Changing a nanobody against a Puia dinghuensis protein

The target is the T9SS C-terminal target domain-containing protein from Puia dinghuensis.

Target sequence: MVTVYPNPFYNTISVSAAETFTHLILTSEQGVALWAKEYPGGITNTQIPVSGLPQGLYYLTIDGVTFKLLKN

Starting nanobody, numbered sequentially: QVQLVESGGGLVQTGDSLRLSCAASGRTFDISAMGWFRQAPGKERELVAAIFLGIGSTYYADFAKGRFTISRDNAKNMLYLRMSSLKPEDTAVYYCAAGREGGFIDREGEYDYWGQGTQVTVSS

The two are predicted to dock like this:
Amino acid sequence: MVTVYPNPFYNTISVSAAETFTHLILTSEQGVALWAKEYPGGITNTQIPVSGLPQGLYYLTIDGVTFKLLKN
Amino acid sequence: QVQLVESGGGLVQTGDSLRLSCAASGRTFDISAMGWFRQAPGKERELVAAIFLGIGSTYYADFAKGRFTISRDNAKNMLYLRMSSLKPEDTAVYYCAAGREGGFIDREGEYDYWGQGTQVTVSS
């Protein structure tokens, strides 16, 4: 189970999971990859600093699973 | 401990094409992104195009879309920028850059290693 919060988000997206994940990709509404990070060996908790993004819709993909998020 | 060496710059005419090359050497196995930045006289350095190496996704600045193509040859540790339909406003020093940690692809501070730059001059 992966939890992504808050939604809507402001300056930070938090990711918490019961199992490890290794790849995070943030994409624009148009599907353009804007931010990505890899964690070799895997992690279960991280925070993504996203200040400076325009308001709108974004997608966060975590090891192939995609979450729709709103930036305020 | 990554060295980046650009080549392929020069003086060209408006409308010409030019390919820039960046040879990467050293401890390159954990580089997560590479990109091209440019700096014109009196302006701040700005992203041209970049690649997330792990996923292969590319990013282009608005002025580059449709005219420039970034690509990578993983076997040779080479990064390329093919520039077409060049204009005088493309005149700048072009820098190859590489980053280890990931992050926002268009932010200069996400890149740890930089080449010395190659001059591109586009005359009318």

All structures and shifts in binding described here are computed rather than measured.

Mutant 1. Q: The starting nanobody is the first template. In its CDR3, G102 grazes target A36 and K37, and F104 rests against target L34, W35, V50 and L53. Does G102Y+F104L tighten or loosen the modelled complex? A: It loosens it greatly, leaving no reliable pose. Tyrosine may crowd the loop, or leucine may underfill the hydrophobic patch.

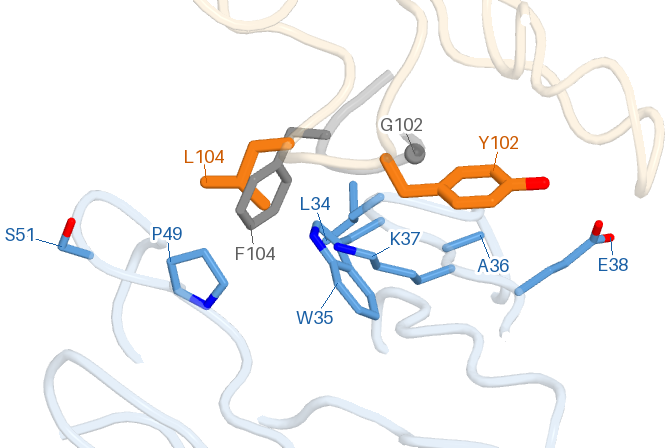
G102Y+F104L near target L34, W35, A36 and K37, with old side chains gray, new ones orange and target residues blue. Each close-up shows one of several predicted models, with close polar atoms joined by dashes; the description keeps to bonds found in a majority of the models.

Mutant 2. Q: CDR2's F52 lies along target A33 to A36, sharing L34 and W35 with binder F104. Is F52W+F104A likely to strengthen binding? A: No, it probably weakens it severely. No dependable structure emerges, plausibly because alanine cannot replace the ring that spans four hydrophobic target residues.

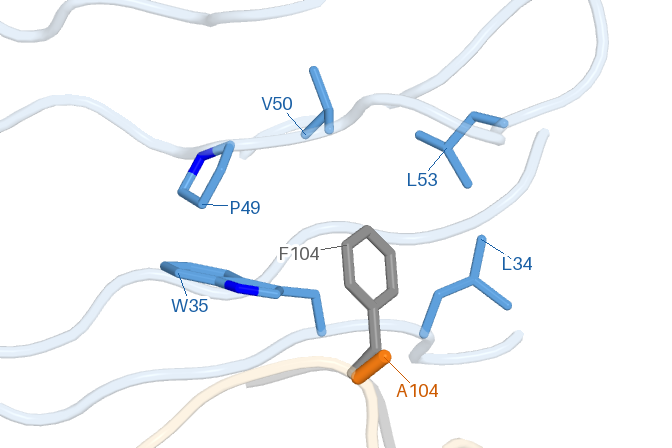
F104A overlaid near target L34, W35, V50 and L53.

Mutant 3. Q: F52Y+R107N alters that CDR2 ring and the CDR3 arginine that hydrogen-bonds to target S51's backbone. Does binding get worse or better? A: Much worse, most likely. The nanobody cannot be placed with confidence, so contacts offer no explanation.

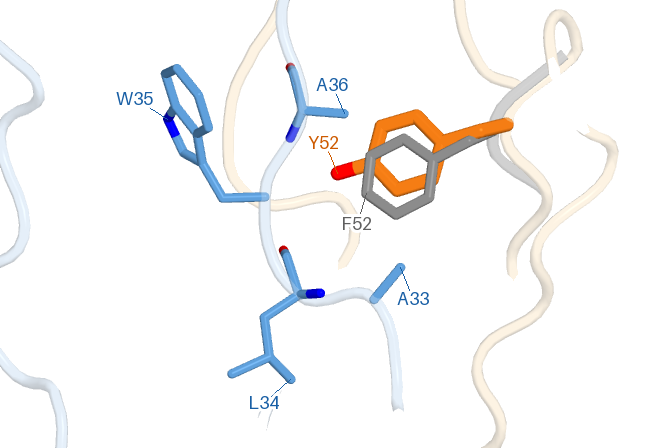
F52Y overlaid near target A33 to A36.

Mutant 4. Q: In CDR3, E101 and G102 both brush target K37. Is E101Y+G102S a poorer binder than the template? A: Yes, a far poorer one in the prediction, with no settled pose. Losing an acid near lysine, or glycine's flexibility, could be responsible.

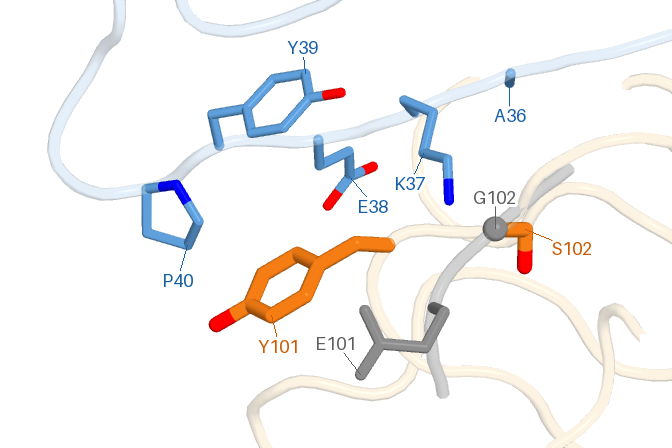
E101Y+G102S near target A36, K37 and E38.

Mutant 5. Q: CDR2's S57 skims target A33, while CDR3's E101 and R107 reach target K37 and S51. Does S57M+E101D+R107T tighten or loosen the modelled complex? A: It loosens it sharply. The new contacts are uncertain, and no single change can be blamed.

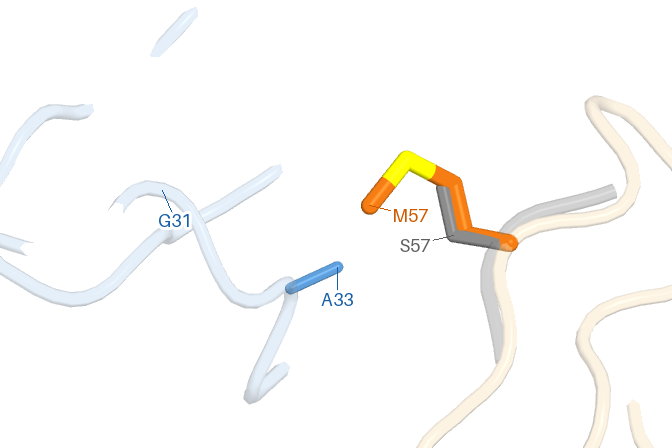
S57M overlaid near target G31 and A33.

Mutant 6. Q: E101K+F104L+R107H replaces CDR3 residues meeting target K37, the hydrophobic patch and S51, respectively. Is it likely to strengthen binding? A: No, it probably weakens it greatly. Without a trustworthy pose, repulsion from K37 and poorer coverage of the patch are only possibilities.

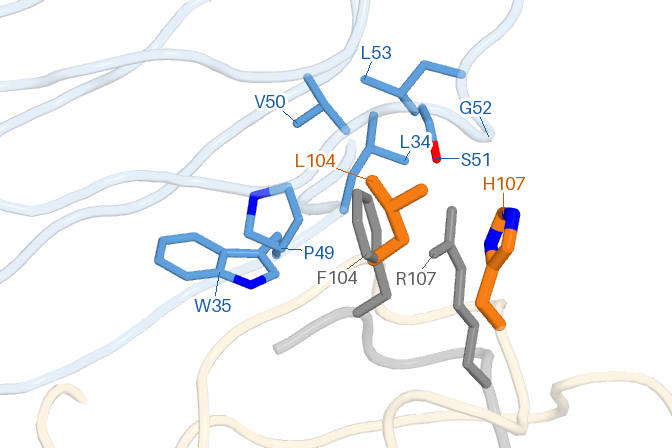
F104L+R107H near target L34, W35, S51 and L53.

Mutant 7. Q: In CDR2, F52 contacts target A33 to A36, while T58 has no lasting partner. Does binding get worse or better with F52W+T58A? A: Better, most likely, and this becomes the template. W52 presses against target A33, W35 and A36 and hydrogen-bonds to A33's backbone, while A58 grazes target V32. The indole NH, a donor that phenylalanine lacks, may explain the gain, though neither change is tested alone.

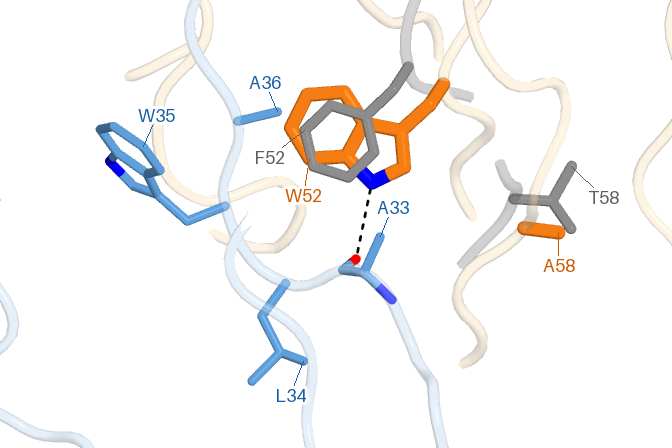
F52W+T58A with target A33 to A36.

Mutant 8. Q: S32A+W52L changes a CDR1 serine with no steady contact and the tryptophan bonded to target A33. Is it a poorer binder than the template? A: Yes, it is predicted to be far poorer. The nanobody shifts: L52 meets target A36, K37 and E38, while A32 stays unengaged. New contacts include an E101 salt bridge to target K37, but binder I55 leaves target I25, and Y59 leaves target V32 and L34. An aromatic ring at 52 may hold CDR2 in register.

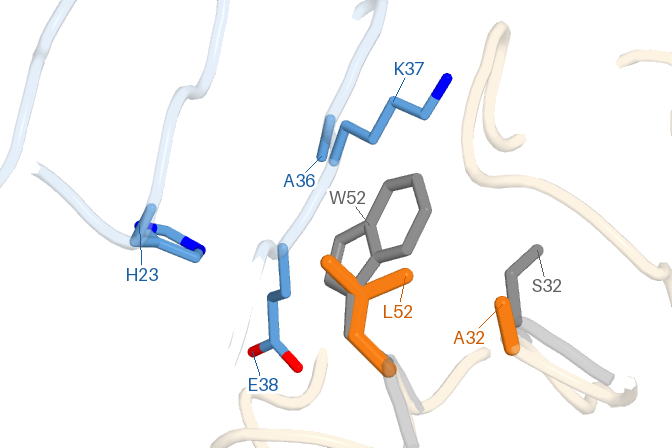
S32A+W52L overlaid with target H23, A36, K37 and E38.

Mutant 9. Q: CDR3's I105 leans on target L34 and pairs with its backbone, F104 covers the hydrophobic patch, and E101 brushes target K37. Does E101D+F104L+I105W tighten or loosen the modelled complex? A: It loosens it drastically, with no credible pose. Shrinking one hydrophobic side chain while enlarging its neighbor may spoil the fit.

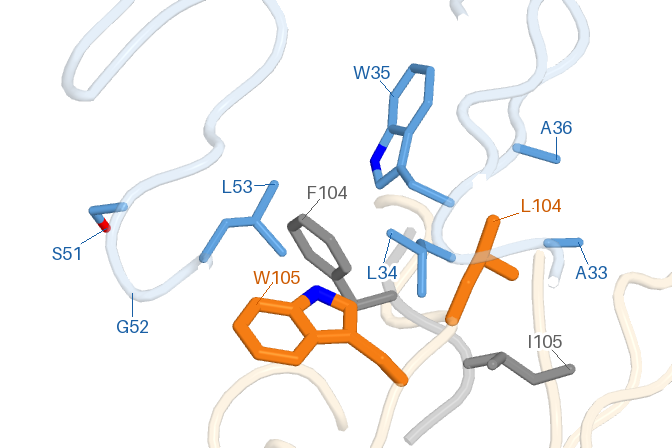
F104L+I105W near target A33, L34, W35 and L53.

Mutant 10. Q: CDR3's D106 has no consistent target contact. Is D106F likely to strengthen binding? A: No, it is probably neutral, and the template stays. F106 reaches target L34, but binder Y59, F104 and I105 already touch that leucine, perhaps leaving little to gain.

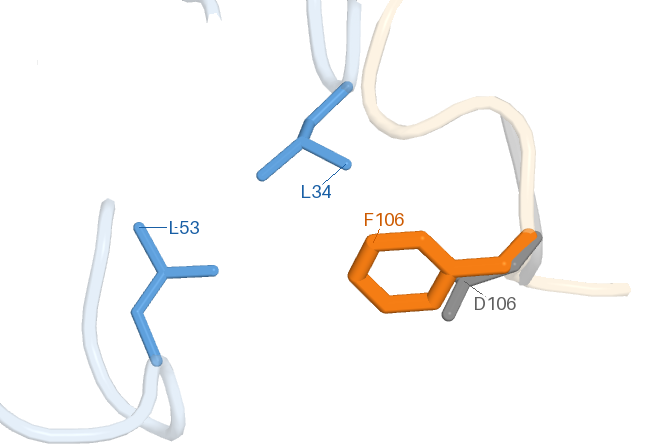
D106F near target L34 and L53.

Mutant 11. Q: CDR2's I55 sits against target I25, and CDR3's F104 and I105 against target L34. Does binding get worse or better with I55M+F104I+I105D? A: Far worse, most likely. No convincing arrangement is found; removing a ring and putting a charge beside nonpolar surface are both plausible costs.

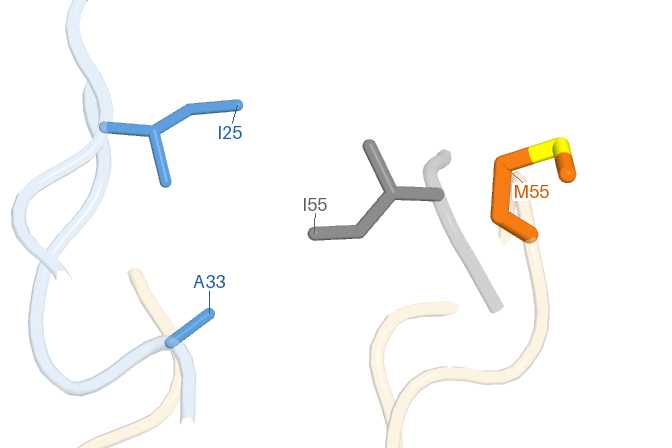
I55M overlaid near target I25 and A33.

Mutant 12. Q: In CDR2, W52 bonds to target A33, and Y59 covers target V32 and L34. Is W52F+Y59L a poorer binder than the template? A: Yes, it is expected to be poorer. F52 keeps the packing without the hydrogen bond, and L59 only skims target V32 and A33. Binder I105 and R107 also release target L34 and S51, suggesting that these CDR2 rings help seat CDR3.

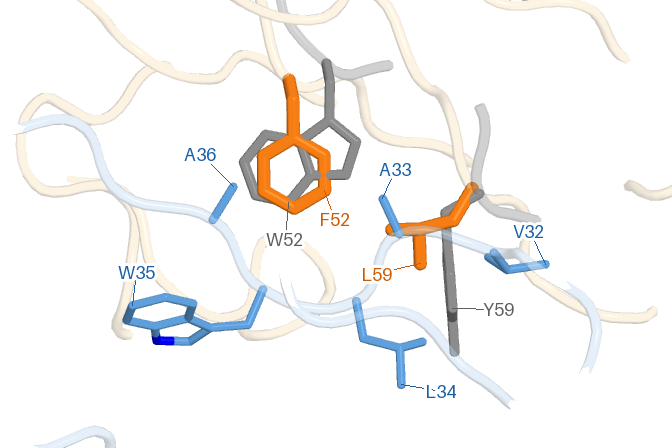
W52F+Y59L near target V32 to A36.

Mutant 13. Q: Binder S57 lightly touches target A33, and F104 occupies the hydrophobic patch. Does S57K+F104N tighten or loosen the modelled complex? A: It loosens it greatly, and the pose becomes uncertain. Small, polar asparagine seems ill suited to that patch, although the lysine may contribute.

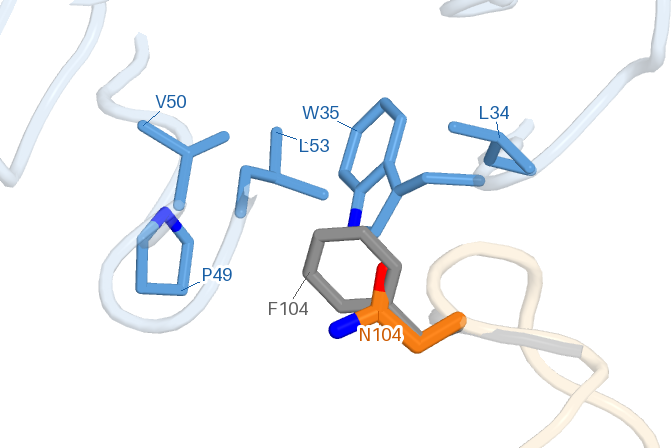
F104N overlaid near target L34, W35, V50 and L53.

Mutant 14. Q: CDR3's E101 makes only glancing contact with target K37. Is E101D likely to strengthen binding? A: Yes, likely, and it becomes the template. D101 packs against K37, forms a salt bridge with it and hydrogen-bonds to target E38's backbone, despite that residue's like charge. Binder W52 gains contact with target L34, S57 and G102 gain hydrogen bonds to target A33 and W35, and G103 loses its bond to target A36. The shorter acid apparently positions its charge better, so mutants 5 and 9 probably suffer from their accompanying changes.

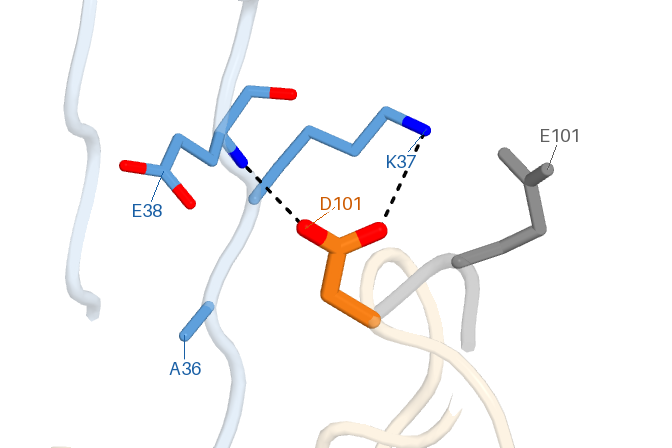
E101D near target A36, K37 and E38.

Mutant 15. Q: In CDR3, G102's backbone now bonds to target W35 and A36, while G103 brushes target L34 to A36. Does binding get worse or better with G102L+G103F? A: Much worse, most likely, with no reliable placement. Bulky side chains may keep the two backbones apart.

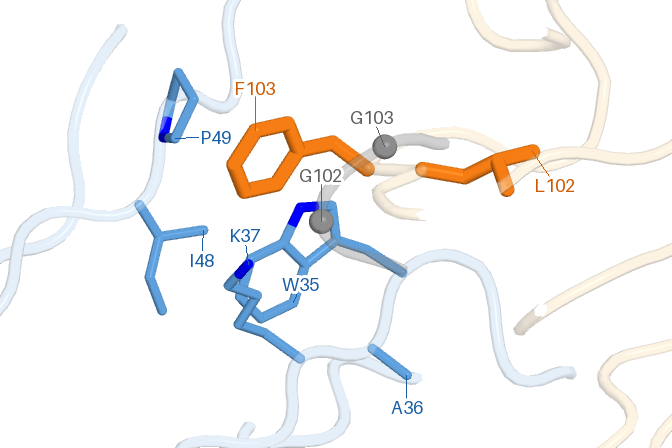
G102L+G103F overlaid near target W35, A36 and K37.

Mutant 16. Q: G102L+R107K replaces the glycine bonded to target W35 and A36 and the arginine bonded to target S51. Is it a poorer binder than the template? A: Yes, far poorer by prediction. L102 merely grazes target A36 and K37, and K107 has no steady partner. Binder D101 trades its hydrogen bond to target E38 for one to K37, G103 regains target A36, and CDR2 loses two recent contacts. Leucine probably disturbs the backbone fit, though its effect is not isolated.

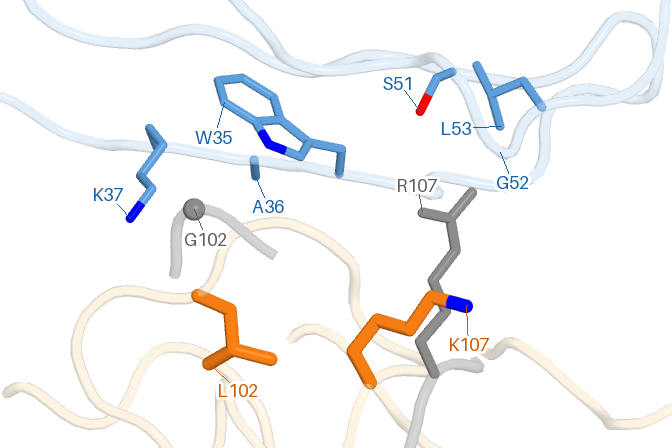
G102L+R107K near target W35, A36, K37 and S51.

Mutant 17. Q: CDR2's G54 and CDR3's G99 lack steady contacts, while R107 bonds to target S51. Does G54R+G99M+R107A tighten or loosen the modelled complex? A: It tightens it, and the changes are kept. R54 lies against target E38 in a salt bridge, while M99 and A107 make no lasting contact. Binder G103 regains its bond to target A36; W52 and D101 lose packing with target L34 and K37, and S57 its bond to target A33. The new charge pair is the likeliest benefit, though it is not tested alone.

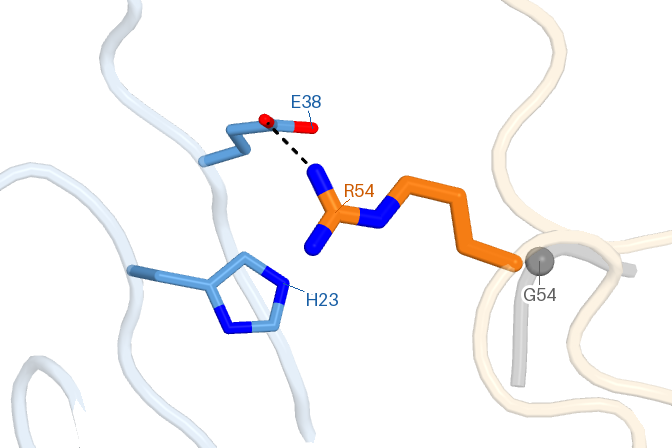
G54R near target H23 and E38.

The best design carries F52W+G54R+T58A+G99M+E101D+R107A and is predicted to bind far better than the start, with a confidently modelled interface.

Final sequence: QVQLVESGGGLVQTGDSLRLSCAASGRTFDISAMGWFRQAPGKERELVAAIWLRIGSAYYADFAKGRFTISRDNAKNMLYLRMSSLKPEDTAVYYCAAMRDGGFIDAEGEYDYWGQGTQVTVSS

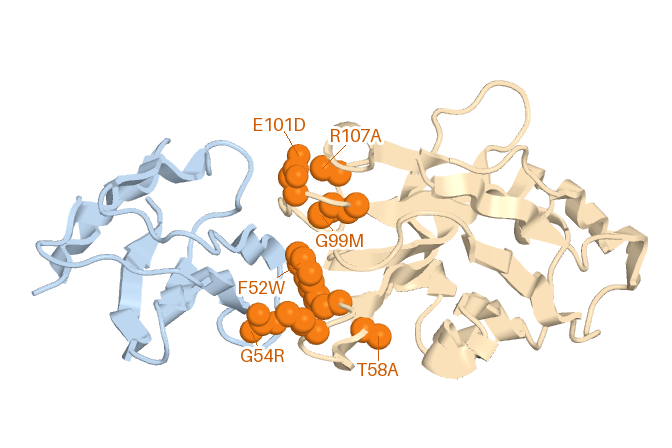
The final complex, with the target pale blue, the binder pale orange and side chains that differ from the start as orange spheres.

The predictions favor a binder that follows the target's L34 to A36 strand, pairing backbones through G103 and I105, with hydrophobic side chains around it. Binder F104 covers target L34, W35, V50 and L53, Y59 covers target V32 and L34, and I55 meets target I25. At binder position 52, tryptophan supplies both an aromatic face and a hydrogen bond. Complementary charges also appear helpful: a short acid at 101 near target K37, and arginine at 54 opposite target E38.

The predictions argue against replacing binder F104, enlarging G102 or G103, making I105 bulky or charged, or putting leucine at 52 or 59, although all of this comes from combined changes. A ring at 106 adds no clear predicted benefit, and the R107 hydrogen bond appears dispensable in the final design.